The surface our binder covers is a mostly helical face of a bacterial DNA alkylation repair enzyme. Aromatic and aliphatic side chains lie exposed there, with acidic and other polar groups among them. Against it sits a 77-residue minibinder with three helices.

Here is the target: MEDLSRLITSEFNEEKFLALAILIMQYQTAQDKEFLYNFYLNNIKHVNNWNLVDASAHHIIGAYLLDKEKDYLFTLTKSEILWERRIAIVATWYFIKNNTLDTTFEIAKLLLNDKHDLMYKAVGWMLREAGKKDAKQLIDFLDRYTLQMPRIAVRYAIERLPQEVYKKYLLKN

And here is the starting binder: QSPSEFSIDELFELIFSGDDKTFIEIGPAILELGEDILKRRPNRKGHPVIQRLLEEFRRELNKEIEILKKKKKKKKQ

Modelled complex:
Amino acid sequence: MEDLSRLITSEFNEEKFLALAILIMQYQTAQDKEFLYNFYLNNIKHVNNWNLVDASAHHIIGAYLLDKEKDYLFTLTKSEILWERRIAIVATWYFIKNNTLDTTFEIAKLLLNDKHDLMYKAVGWMLREAGKKDAKQLIDFLDRYTLQMPRIAVRYAIERLPQEVYKKYLLKN
Amino acid sequence: QSPSEFSIDELFELIFSGDDKTFIEIGPAILELGEDILKRRPNRKGHPVIQRLLEEFRRELNKEIEILKKKKKKKKQ
């Protein structure tokens, strides 16, 4: 772990990415998954680009928290650091793949007022993934919150829905 | 400018796909990225760190390959 700690602190994004890729593979085979989860948390400030987040957050944080308390994700939604807020929503992709959707919608609700473009896209992307599993829950969410959402996020969320749904939400401006 | 975003695109796609990928499917791409980094920056002071990590990773990958070979033989019997 000493060498991995040194690599994750690199000034080069590709070296950080290599470190995260190695960590993900170690996590999949580890007996002590909590140790590797804590390693990720202790180095979270180095996960500071969209591709680092999107490759790793679900594989480590999502996987570890699937069957545990998810309070940490809700704490991340309040972070002043863009990448930590992005980790909060992208980590829920692991839950979606395991047919647990409620955390995605809860976190998406908390992030509705996040004004950064990369957050709009991440929230929209995860809502789309949740909608692939259960379109009715996505439609219910949009009926409730679409007026508070940037149109970019709505467009991302509904990309896989039928044309009539598309007209319903993108014509409400 | 970030010098390396393009070199991670291939590995990103493999990891990002989000399936139950194993060492066998993703491991060779991880080794390739690491070897490519070493080649592009031969005087990088972090070179010994990367080299040690890749050597350890290669050993673990080979272990996983052997485990899966034994499982396939057992299932076919």

Everything we say about binding, structures and outcomes alike, comes from computed predictions rather than measurements. A script chooses the edits, and we compare each candidate with the best design so far, which we call the parent sequence.

## Candidate 1

We begin with F12V+G18D+L54T. In the binder's first helix, F12 lies against the target's F17, W50, N51, D54 and A55. The backbone of G18 hydrogen-bonds to target K97, while L54 grazes target L18.

This candidate is predicted to bind far more weakly. Valine no longer reaches D54 or A55, the K97 bond disappears, and binder I15 loses several contacts. Shrinking the ring may loosen this helix, though the other edits could share the blame.

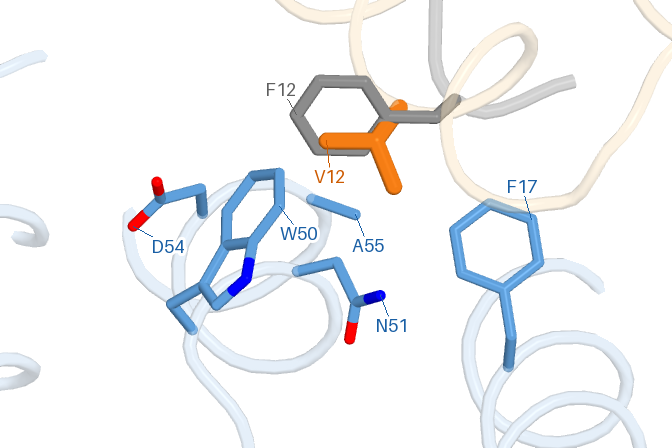
F12V beside target F17, W50, N51, D54 and A55, with the old side chain gray, the new one orange and the target's residues blue. Throughout, dashed lines are the polar contacts of just the one model drawn; only those that persist from model to model count as bonds in the text.

## Candidate 2

Next comes I8Q, where the isoleucine, also in the first helix, touches target E14 and F17.

Predicted binding is essentially unchanged. Glutamine meets the same residues, so its methylene groups can probably stand in for isoleucine. We keep the parent sequence.

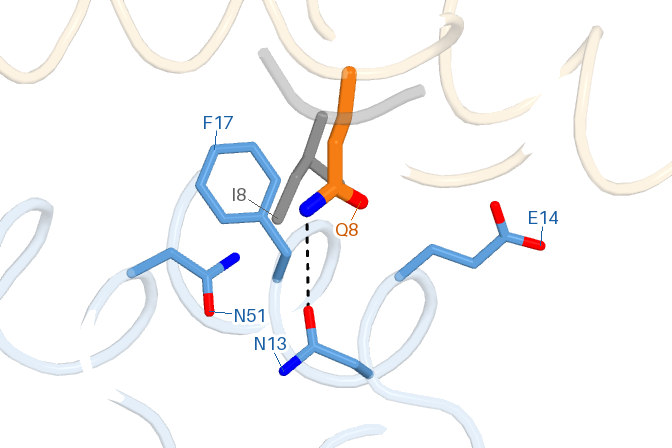
I8Q with target N13, E14, F17 and N51.

## Candidate 3

R41K changes a loop arginine that rests against the target's own F12 and forms salt bridges with target E14 and E15.

The swap is predicted to leave binding about where it was. Lysine retains only the E14 bridge, which suggests that arginine's extra contacts add little. The edit is not adopted.

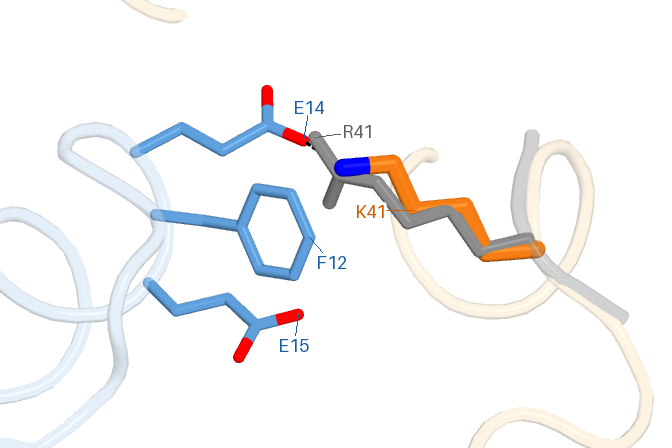
R41K with target F12, E14 and E15.

## Candidate 4

Now take F12I+V49T+I50W. Binder F12 occupies the patch around target F17 and W50. In the third helix, V49 touches target D3 and R6, and I50 touches target L7 and E15.

Together these are predicted to diminish binding sharply. Isoleucine at 12 reaches only F17, threonine loses R6, and tryptophan keeps the old partners. We can suspect the missing ring again, without excluding the other edits.

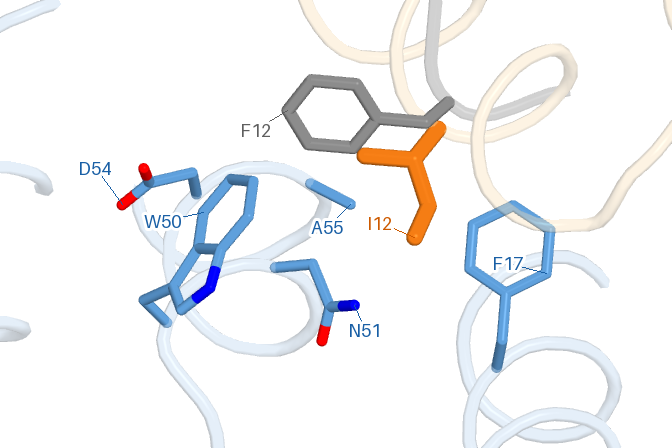
F12I with target F17, W50, N51, D54 and A55.

## Candidate 5

S7N alters a loop serine that has no lasting contact with the target.

The prediction shows no real change in binding. Asparagine finds no partner either, as we might expect away from the interface, and serine stays.

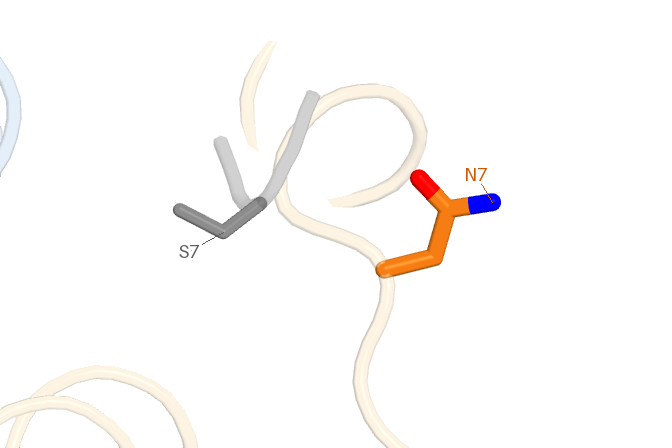
S7N, with the old binder laid onto the new pose and no target residue near enough to draw.

## Candidate 6

In E5D+S17N+E64Q, binder E5 has no regular partner, S17 brushes target K97, and E64 leans on target T29.

This version is predicted to bind much like the parent sequence, which stands. Neither D5 nor N17 engages the target, and Q64 still meets T29, a contact that apparently needs no charge.

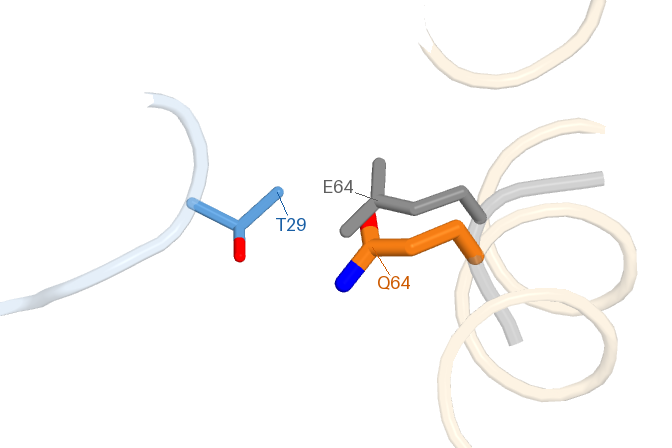
E64Q beside target T29.

## Candidate 7

Consider F16M+G46S+V49L. Binder F16 lies against target D54, W93 and W125. In the third helix, G46 has no consistent contact, and V49 touches target D3 and R6.

The combination is predicted to boost binding, and it becomes the parent sequence. Methionine keeps the ring's partners, serine hydrogen-bonds to target E15, and the longer leucine also reaches target L7. Binder R44 gains a salt bridge to target E14 as well. Added hydrogen bonding and nonpolar contact could both help, but we cannot credit any single edit.

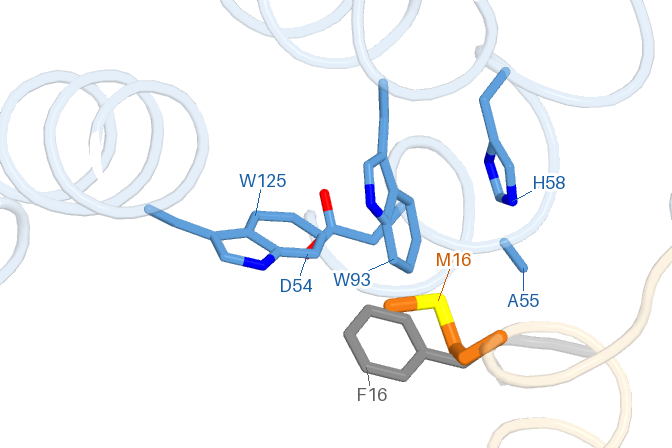
F16M with target D54, A55, H58, W93 and W125.

## Candidate 8

L33F sits in the second helix, where the leucine currently touches only target L18.

With this edit the design is predicted to bind more tightly, so we carry it forward. The ring spans target E14, F17 and L18, probably covering nonpolar surface that leucine left open. Elsewhere, the backbone of binder M16 gains a hydrogen bond to target H58.

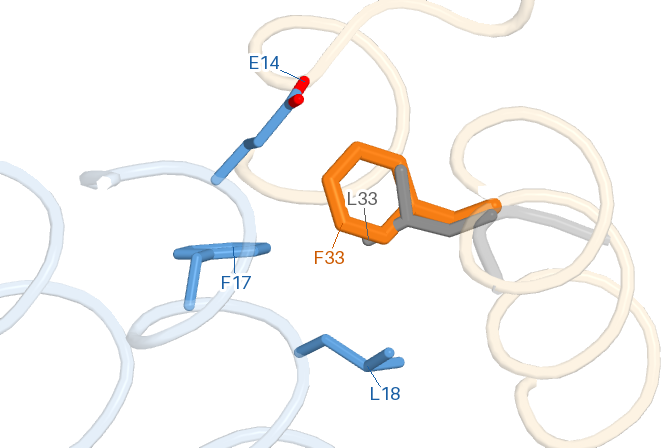
L33F with target E14, F17 and L18.

## Candidate 9

We turn to D20Y+G34W+L54E. The binder's loop residue D20 hydrogen-bonds to target Q28 and Y94. G34 just skims target L18, and L54 rests against it.

Here the design is predicted to bind much more weakly. Tyrosine touches Q28 but makes neither hydrogen bond, and glutamate gives up L18. Tryptophan reaches target L18 and I22, yet binder I15 loses target A21 and A55. The new bulk may shift the binder, and a charge is a poor match for leucine.

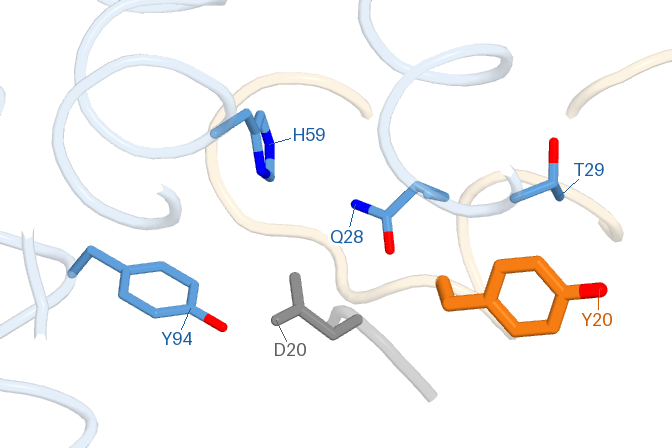
D20Y with target Q28, T29, H59 and Y94.

## Candidate 10

F12N+F33I+S46N replaces the binder's rings on the target's F17–W50 and E14–F17–L18 patches, along with the serine bonded to target E15.

These edits are predicted to diminish binding. N12 touches only F17 and I33 drops out of contact, whereas N46 preserves the E15 bond and adds target L7. The lost rings seem the likelier cause.

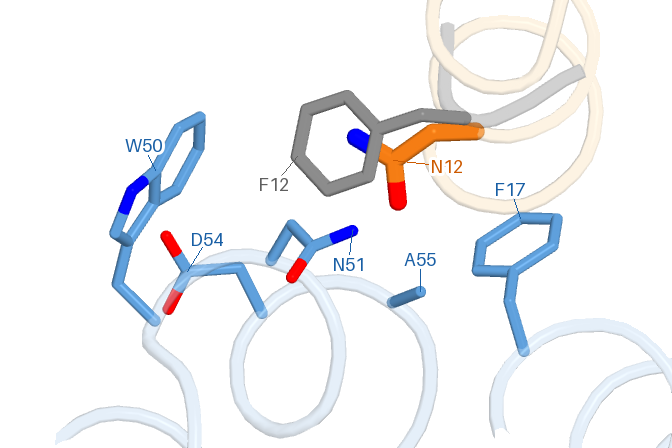
F12N with target F17, W50, N51, D54 and A55.

## Candidate 11

Now for I15R+R40V+R52Q. Binder I15 nestles against target F17, A21 and A55, its backbone bonded to target H59. R40 forms a salt bridge with target E14, and R52 with target D3, though it also lies near the target's positive R6.

The candidate is predicted to bind far more weakly. It yields no reliable placement on the target, so we cannot read new contacts. Putting a long, charged side chain in a nonpolar spot while removing salt bridges is a plausible explanation.

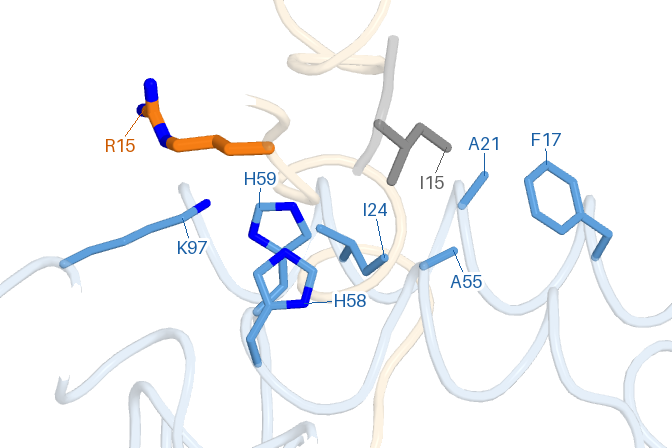
I15R, with the variant laid onto the earlier design's pose, among target F17, A21, I24, A55, H58, H59 and K97.

## Candidate 12

With R41Y+S46A+F57R, we change the binder's R41 bridge to target E14, the S46 bond to target E15, and a third-helix ring lying on target I22 and M25.

The resulting binder is predicted to bind more weakly. Tyrosine meets target F12 and trades the bridge for a hydrogen bond, while alanine has no hydroxyl to offer E15. Arginine keeps I22 and M25 and adds target Q26, but brings charge to a greasy patch. Any of these could contribute.

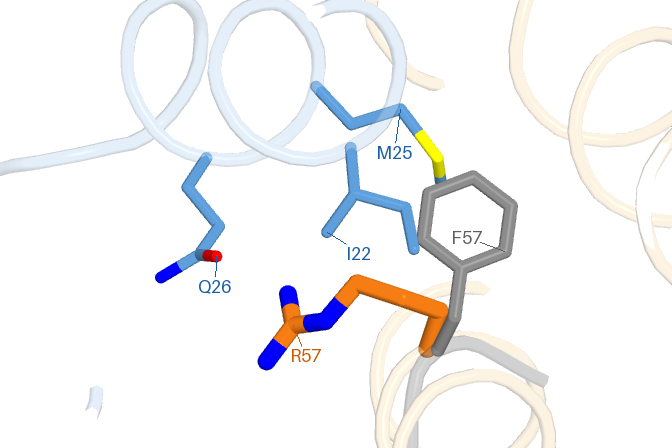
F57R with target I22, M25 and Q26.

## Candidate 13

Here F12N comes alone, replacing the binder ring that touches target F17, W50, N51, D54 and A55.

This single edit is predicted to diminish binding. Only the F17 contact remains, and binder D20 loses its bond to target Q28. We can now tie a loss to position 12 itself. Asparagine, like valine and isoleucine, covers less of the patch, so breadth is probably what phenylalanine supplies.

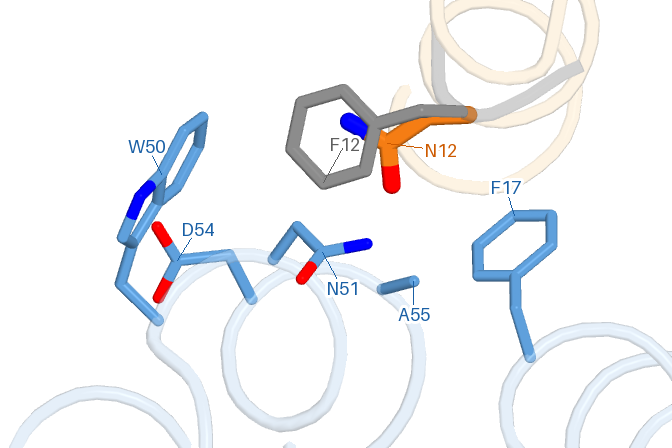
F12N on its own, with target F17, W50, N51, D54 and A55.

## Candidate 14

In I8T+I30M+R41S, binder I8 touches target E14 and F17, I30 touches target A21, and R41 pairs with target E14.

Compared with the parent sequence, this is predicted to bind more weakly. Methionine adds target I22, but threonine and serine lose touch, and binder F12 slips off target W50 and D54. Since glutamine at 8 and lysine at 41 were tolerated, the shorter replacements may simply lack reach.

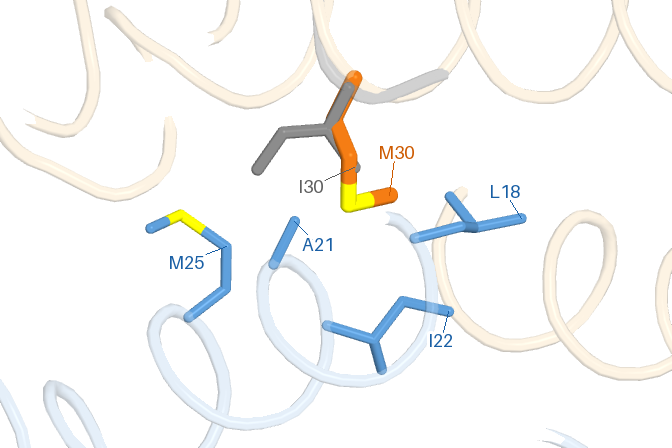
I30M with target L18, A21, I22 and M25.

## Candidate 15

F33A+R40G+R52P replaces the binder's ring over target E14, F17 and L18, and the arginines paired with target E14 and D3.

The set is predicted to diminish binding greatly. None of the new residues holds on to the target. Glycine and proline also tend to destabilize helices, so the binder's fold may suffer along with its contacts.

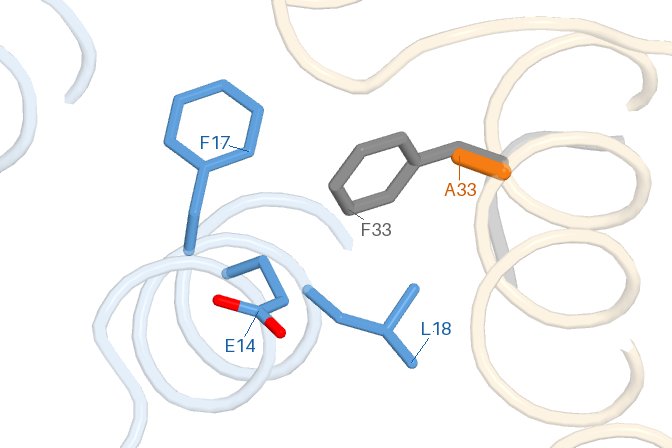
F33A with target E14, F17 and L18.

## What the predictions favor

The best design is candidate 8, which carries F16M+L33F+G46S+V49L and is predicted, in a confidently modelled pose, to bind more tightly than the start.

Its sequence is: QSPSEFSIDELFELIMSGDDKTFIEIGPAILEFGEDILKRRPNRKSHPLIQRLLEEFRRELNKEIEILKKKKKKKKQ

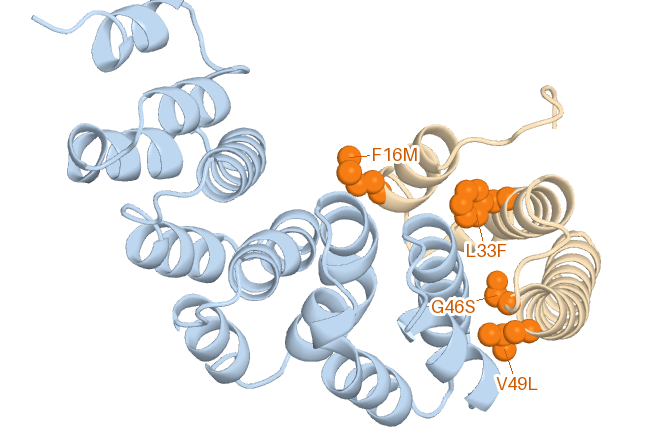
The final complex, with the target pale blue, the binder pale orange and the side chains that differ from the start as orange spheres.

The predictions favor broad nonpolar cover around target F17. Phenylalanine at binder positions 12 and 33 has the clearest support, because each was tested by a single edit.

The rest of our advice leans on modelled contacts and grouped edits. It favors nonpolar binder residues at 15 against target A21 and A55, at 16 against the tryptophans, at 49 against L7, at 54 against L18, and at 57 against I22 and M25. Around them, the target's D3, E14 and E15 suit positive side chains at binder 40, 41, 44 and 52, and a hydrogen-bond donor at 46. Aspartate at binder 20 suits target Q28 and Y94.

Binder positions 5, 7, 17 and 64 accept conservative changes, 8 accepts glutamine and 41 accepts lysine. What the predictions argue against is shrinking the rings at 12 and 33, putting charge on nonpolar patches, and stripping away the salt bridges.